# Reading a minibinder interface, mutant by mutant

The target is a tetratricopeptide TPR_1 repeat-containing protein from Hallella multisaccharivorax.

Target sequence: MGNMLLNEKKNTEDALKYFNKVLEYHPDNAVALANIGVAMTKQSNYDDAIIFFAKSIKADSKYANGYHGLALCYYNLQDYQKAFDISQDGLHKSVMSPENPNVYSQLCQLSINSAQHIVKNTDYSEVRNSIIDEL

Starting binder, 89 residues: MTLEELKEYIENFVLLQFAKAQLKLFRKLQAKGVISEEEKEEIIEEVIDEVINEEEIDNMKEFVKDKITDEEVDELVKKIKQKIFKALL

Folding the sequences together gives this model.
């Protein structure tokens, strides 16, 4: 329900109302905190989004979406070192599960993209080539 | 886990470890002046082992245990380290 509302500008405002209401009853709900962060990211309010994603991680240090959201905010602010560090924290501390492989791939991609910006080198062709052949 | 999900996981693992190794190597080389090719190769090997450590290997073994054996993971990791080493030269 709440995630569908984040797909549109009007739905972003409705999602904020919903998750803030959730927080009135459950102030440490990591999912609600992260989804408020997502809504603020869609409004390009990265400073406030960072606060909510940080609270999400504090509420549940194993909730991968908190790390992904926080790292993405720093990535959009072009702080690639923080984006790299936080995405690595997410990969190490959050629960990895076969049922939710998208978060793992998203954190990996964010780490990779952040590292590429730091070293200013995007040529991964040699490593990428023949990976499937080695399996 | 499907075969496609396994292949995606392995590809992401390889590219992630390469990115981590490349960044760590970049930082170590910034701290050094002129070094020999032998010293560079030793640093690359050290970096790869630091990045693909026992904890990372154990995590992969647990994640893929229903599809590939621990022995097959060990052989895969050996090939991954060789590929990353060649790419960092």
């Amino acid at each position: 329900m709440g995630n569908m509302l984040l797909n549109e500008k009007k739905n972003t405002e409705d999602a904020l109302k919903y998750f803030n209401k959730v927080l009135e009853y459950h102030p440490d709900n990591a999912v609600a905190l992260a989804n408020i962060g997502v809504a603020m990211t869609k409004q390009s309010n990265y400073d406030d989004a960072i606060i909510f994603f940080a609270k999400s991680i504090k509420a549940d240090s194993k909730y991968a979406n908190g790390y992904h959201g926080l790292a993405l905010c720093y990535y959009n602010l072009q702080d690639y070192q923080k984006a790299f560090d936080i995405s690595q924290d997410g990969l190490h501390k959050s629960v990895m599960s076969p049922e939710n492989p998208n978060v793992y791939s998203q954190l990996c991609q964010l780490s990779i993209n952040s590292a590429q910006h730091i070293v200013k080198n995007t040529d991964y062709s040699e490593v990428r080539n023949s990976i499937i052949d080695e399996l | 886990m499907t075969l496609e999900e396994l292949k995606e996981y392995i590809e992401n693992f390889v590219l992630l470890q390469f990115a981590k190794a490349q960044l760590k190597l970049f930082r170590k080389l910034q701290a050094k002046g002129v070094i020999s090719e032998e010293e560079k190769e030793e640093i690359i090997e050290e970096v790869i082992d630091e990045v693909i450590n026992e904890e990372e290997i154990d995590n992969m073994k647990e994640f893929v245990k229903d599809k590939i054996t621990d022995e097959e993971v060990d052989e895969l990791v050996k090939k991954i380290k060789q590929k990353i080493f060649k790419a960092l030269l």

The site was mostly helical. Binder helix 1 lay along a largely nonpolar stretch including target F84, L91, I112, V119 and Y124, while helix 4 met target E126, V127 and E134. All structures and outcomes here were computed, and none was measured in an assay. Residues belong to the binder unless marked as the target's.

## 1. A19V/K86F

A19 rested against target I112 and Y124, and K86 against target E126. Predicted binding was much weaker than for the starting design, which remained the running best. Valine added target F84 and A115, but K20 lost target F84, and F86 found no lasting partner. Crowding by valine or the loss of lysine could have been responsible.

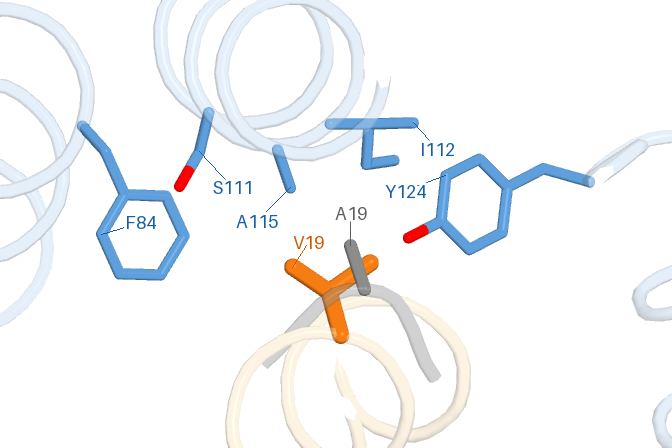
A19V near target F84, I112, A115 and Y124, with the old side chain gray, the new one orange and target residues blue. These views use one predicted model apiece and draw its polar contacts as dashes; the text counts only contacts that most of the models share.

## 2. L16T

L16 leaned on target L91. Versus the running best, L16T was predicted to bind far worse, and the binder could not be placed reliably. Threonine, shorter and more polar, probably filled this nonpolar spot poorly.

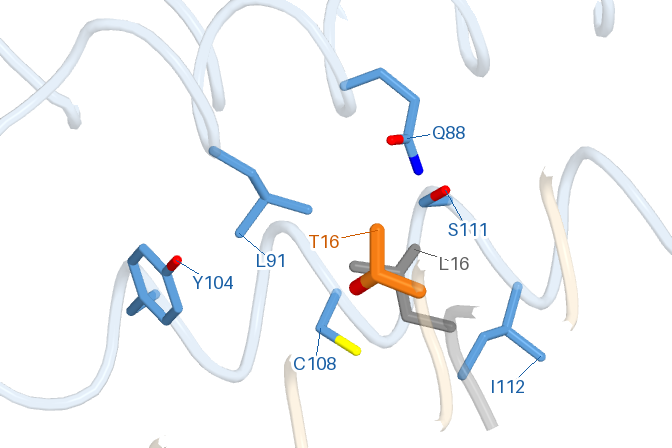
L16T near target L91, C108 and I112.

## 3. R27H/K83R

R27 hydrogen-bonded to target Q81, and K83 touched target V127 and E134. This mutant was expected to bind less avidly than the running best. Histidine kept the hydrogen bond, while arginine traded target V127 for I131 and formed a salt bridge with target E134. These contacts did not explain the decline.

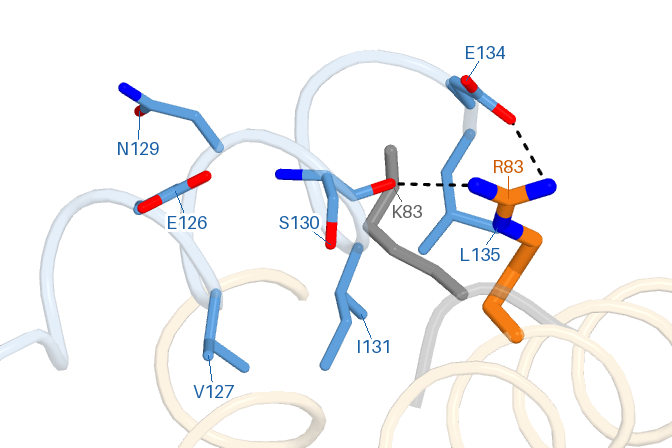
K83R near target V127, I131 and E134.

## 4. L15F/L16Y

L15 lay against target Y124 and R128, and L16 against target L91. The model said the pair greatly weakened the interface. No dependable arrangement emerged, perhaps because one or both rings overfilled spaces that suited leucine.

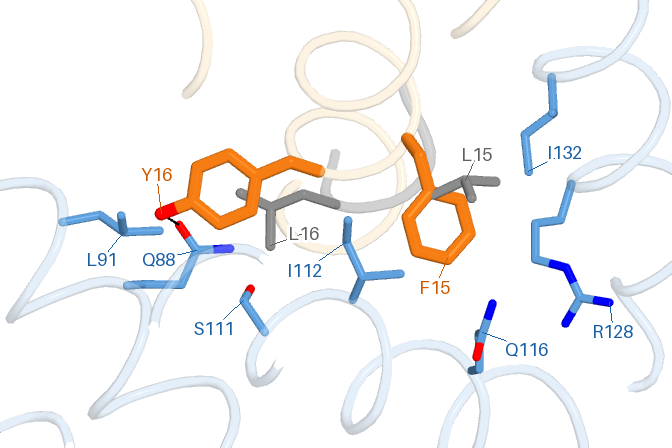
L15F/L16Y near target L91, I112 and R128.

## 5. L16M/A19N

L16 contacted target L91, and A19 target I112 and Y124. Predicted affinity fell sharply, and the binder's position became uncertain. Flexible methionine may have fitted poorly, or asparagine may have buried an unpaired polar group.

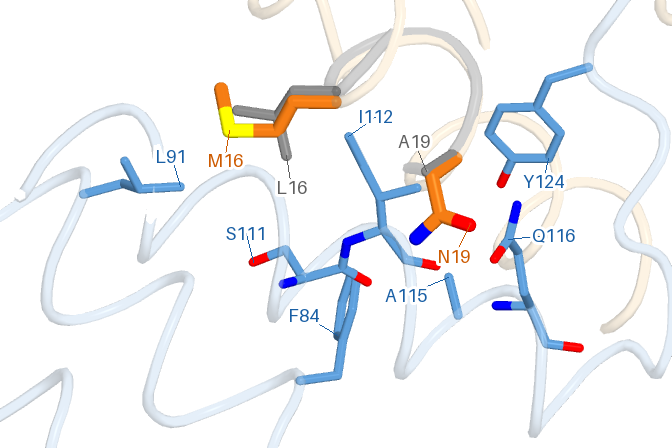
L16M/A19N overlaid on the running best's pose, near target L91, I112 and Y124.

## 6. L16M

Here only L16, the partner of target L91, changed. The sequence was predicted to bind far more loosely, again with no trustworthy placement. Methionine alone thus sufficed for a large loss, leaving A19N unjudged. With threonine also disfavored, the position seemed to need leucine's branched shape as well as its hydrophobicity.

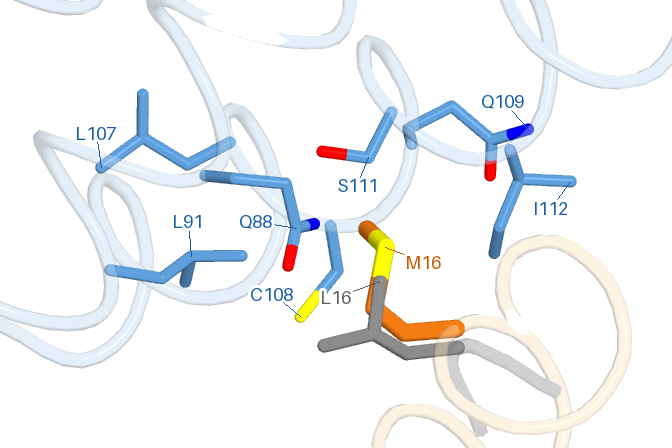
L16M overlaid on the running best's pose, near target L91, C108 and I112.

## 7. F63L/K79Q

F63, in helix 3, touched target P98, and K79 grazed target E134. Modelled binding was much weaker than the running best's, and the complex had no clear geometry. Losing the ring may have disturbed the binder's own packing, or losing the charge may have removed an attraction to target E134.

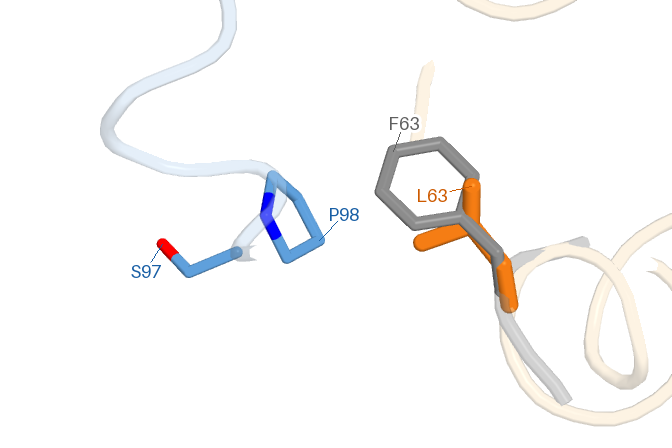
F63L overlaid on the running best's pose, near target S97 and P98.

## 8. K20N

K20 stretched along target F84 and Q88. Versus the running best, K20N was computed to bind far worse. Asparagine hydrogen-bonded to target Q88 but left target F84. Lysine's long hydrocarbon stem probably offered that ring more than the new bond could repay.

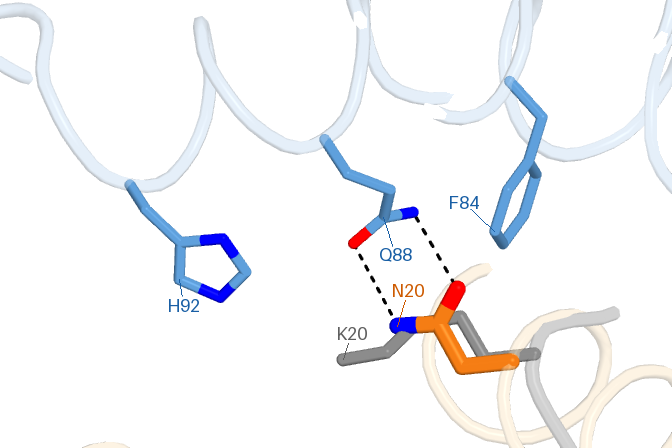
K20N near target F84, Q88 and H92.

## 9. K20G/K86V

K20 touched target F84 and Q88, and K86 target E126. This mutant was expected to bind less avidly. Glycine only brushed target F84, valine made no persistent contact, and F63 left target P98. This fitted a need for length at position 20, though K86V could have contributed.

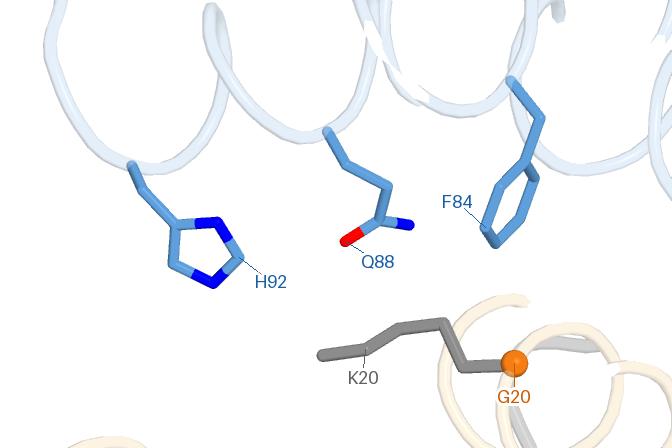
K20G near target F84, Q88 and H92.

## 10. E11D/L23R

E11 skimmed target R128 and I131, while L23 nestled among target F84, I118 and V119. The model said the interface weakened greatly. The binder shifted, with D11 forming a salt bridge to target R128 and R23 another to target D85. Arginine abandoned leucine's nonpolar patch, a likely cost, although neither change was tested alone.

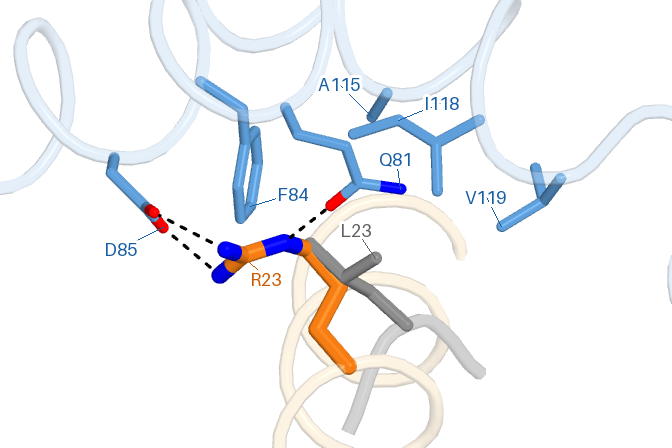
L23R near target F84, D85, I118 and V119.

## 11. L3E/Y9F

L3 had no regular target partner, and Y9 lay against target Y104. Predicted affinity went up, making this mutant the running best. F9 still met target Y104, E3 stayed off the interface, and F63 lost target P98. The contacts explained neither the gain nor which change supplied it.

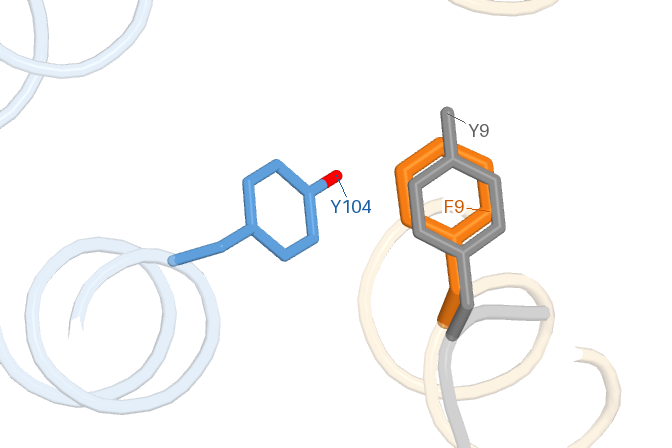
Y9F beside target Y104.

## 12. L23E/R27N

L23 sat among target F84, A115, I118 and V119, and R27 hydrogen-bonded to target Q81. The sequence was predicted to bind far more loosely and could not be positioned with confidence. Both charges had now fared badly at position 23, suggesting a need for a nonpolar residue, though each came with a second change.

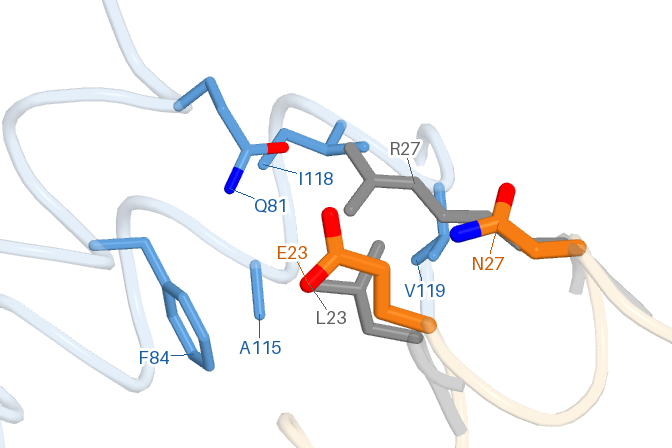
L23E/R27N overlaid on the running best's pose, near target Q81, F84, I118 and V119.

## 13. I80L/K83F

I80 grazed target I131. K83 now touched target S130 and I131 and formed a salt bridge with target E134. Computed binding was weaker than the running best's. L80 reached target I131 and L135, and F83 kept lysine's neighbors without the salt bridge. F18 and A19 also lost target Y124. Either loss may have outweighed the added packing.

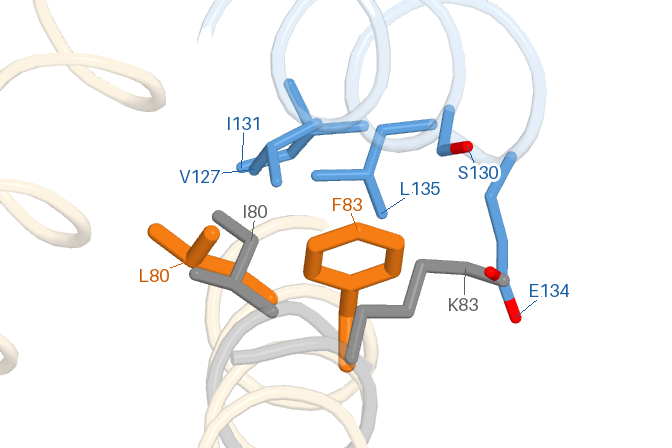
I80L/K83F near target I131, E134 and L135.

## 14. I10L/Q22E

I10 contacted target L135, and Q22 target V119. This pair was predicted to bind better and became the running best, retaining L3E/Y9F. L10 drew back from target L135, while E22 kept target V119 and gained a hydrogen bond to N121 in a target loop. That bond plausibly helped, but the changes were not separated.

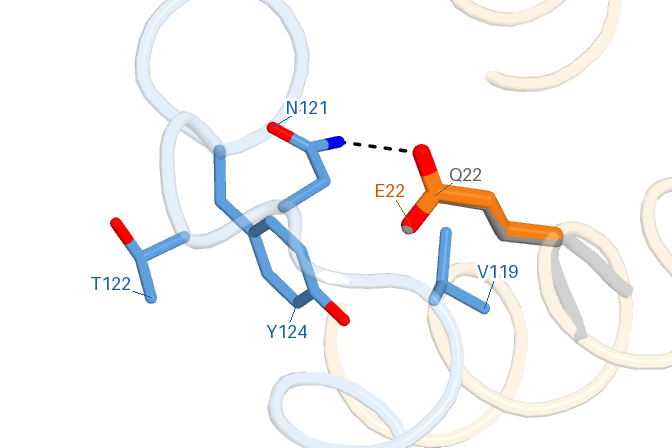
Q22E near target V119 and N121.

## 15. N12Q

N12, initially hydrogen-bonded to target S105, now rested against target C108. The mutant was expected to bind more avidly, so N12Q joined the running best. Glutamine kept target C108 and hydrogen-bonded to both the side chain and backbone of target S105, probably thanks to its extra methylene. Elsewhere, F26 gained target I118, while F9 lost target Y104.

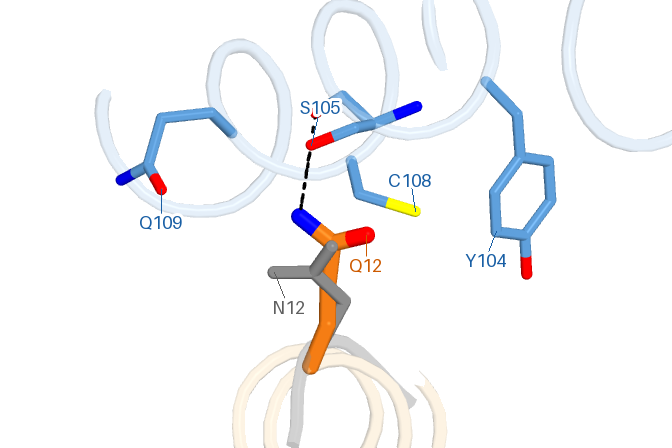
N12Q near target S105 and C108.

## 16. N59F

N59, in helix 3, had no sustained target contact. The model said N59F weakened the interface. The ring reached target M96 and Y104, but A87 lost target E126. Added bulk at this edge may have tilted the binder slightly.

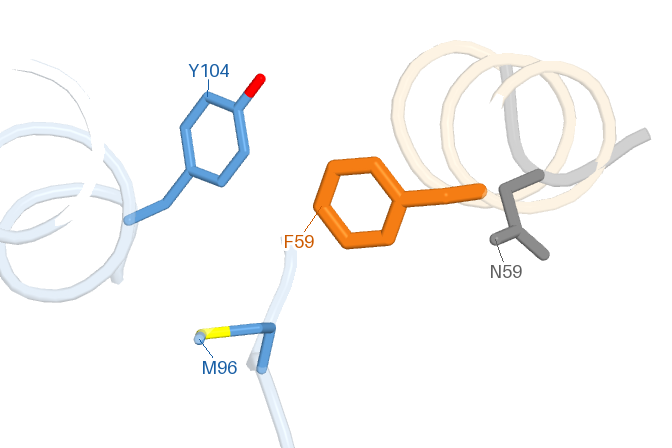
N59F near target M96 and Y104.

## 17. E11D/K86P

E11 now formed a salt bridge with target R128, and K86 just reached target E126. Predicted affinity went down. D11 touched target I132 instead, P86 had no stable partner, and K79 lost a salt bridge to target E134. Proline may have distorted helix 4. Aspartate's shortness was a less certain cause, since it had reached target R128 in the shifted mutant 10.

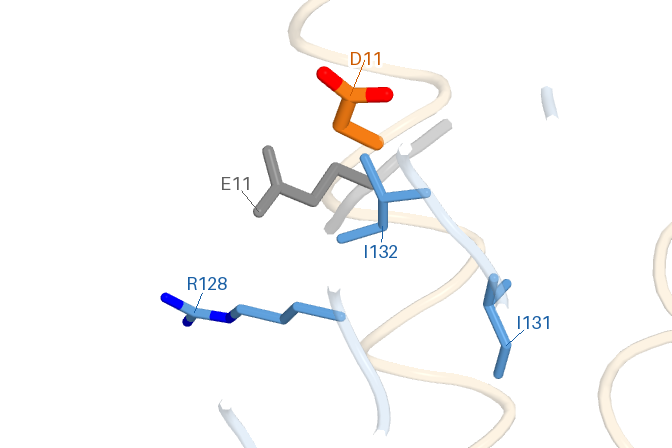
E11D near target R128, I131 and I132.

## 18. E22D/R27N

E22 touched target V119 and hydrogen-bonded to target N121, and R27 hydrogen-bonded to target Q81. The sequence was predicted to bind about as tightly as the running best, which was kept. D22 held only the bond to target N121, and N27 let go of target Q81. That contact therefore seemed dispensable, pointing to L23E as the main cost in mutant 12.

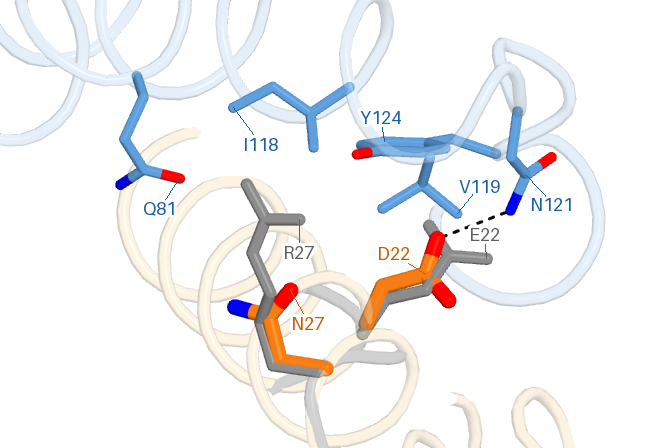
E22D/R27N near target Q81, V119 and N121.

## What the target wants

The best design was mutant 15, carrying L3E/Y9F/I10L/N12Q/Q22E. It was predicted to bind far better than the start, with a confidently modelled interface.

Final sequence: MTEEELKEFLEQFVLLQFAKAELKLFRKLQAKGVISEEEKEEIIEEVIDEVINEEEIDNMKEFVKDKITDEEVDELVKKIKQKIFKALL

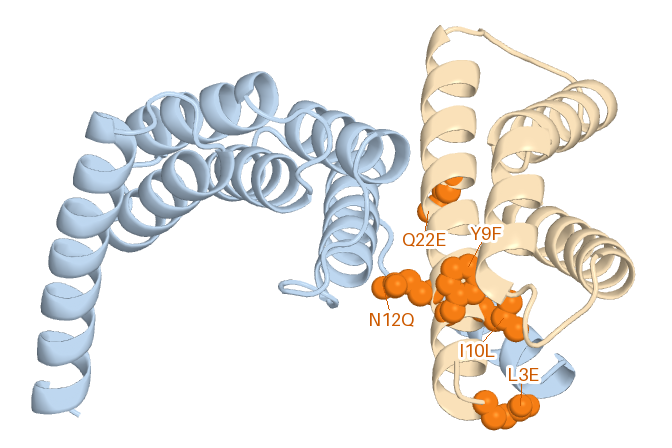
The final complex, with the target pale blue, the binder pale orange and side chains differing from the start as orange spheres.

The predictions favored a closely fitted nonpolar face on helix 1. Leucine was clearly preferred at 16, where it finally lay against target C108 and I112. Paired changes also supported keeping L15, a small residue at 19 and leucine at 23. V14, F18 and F26 completed this face but were never varied. Position 20 favored lysine's long stem beside target F84.

Around that face, the predictions favored polar partners: glutamine at 12 for target S105 and, less certainly, an acid at 22 for target N121, E11 for target R128, and K79 and K83 for target E134. They argued against reshaping L16, shortening K20 or adding a ring at 59, and probably against charge at 23 or proline in helix 4. A new hydrogen bond or salt bridge did not make up for disturbing the central nonpolar fit.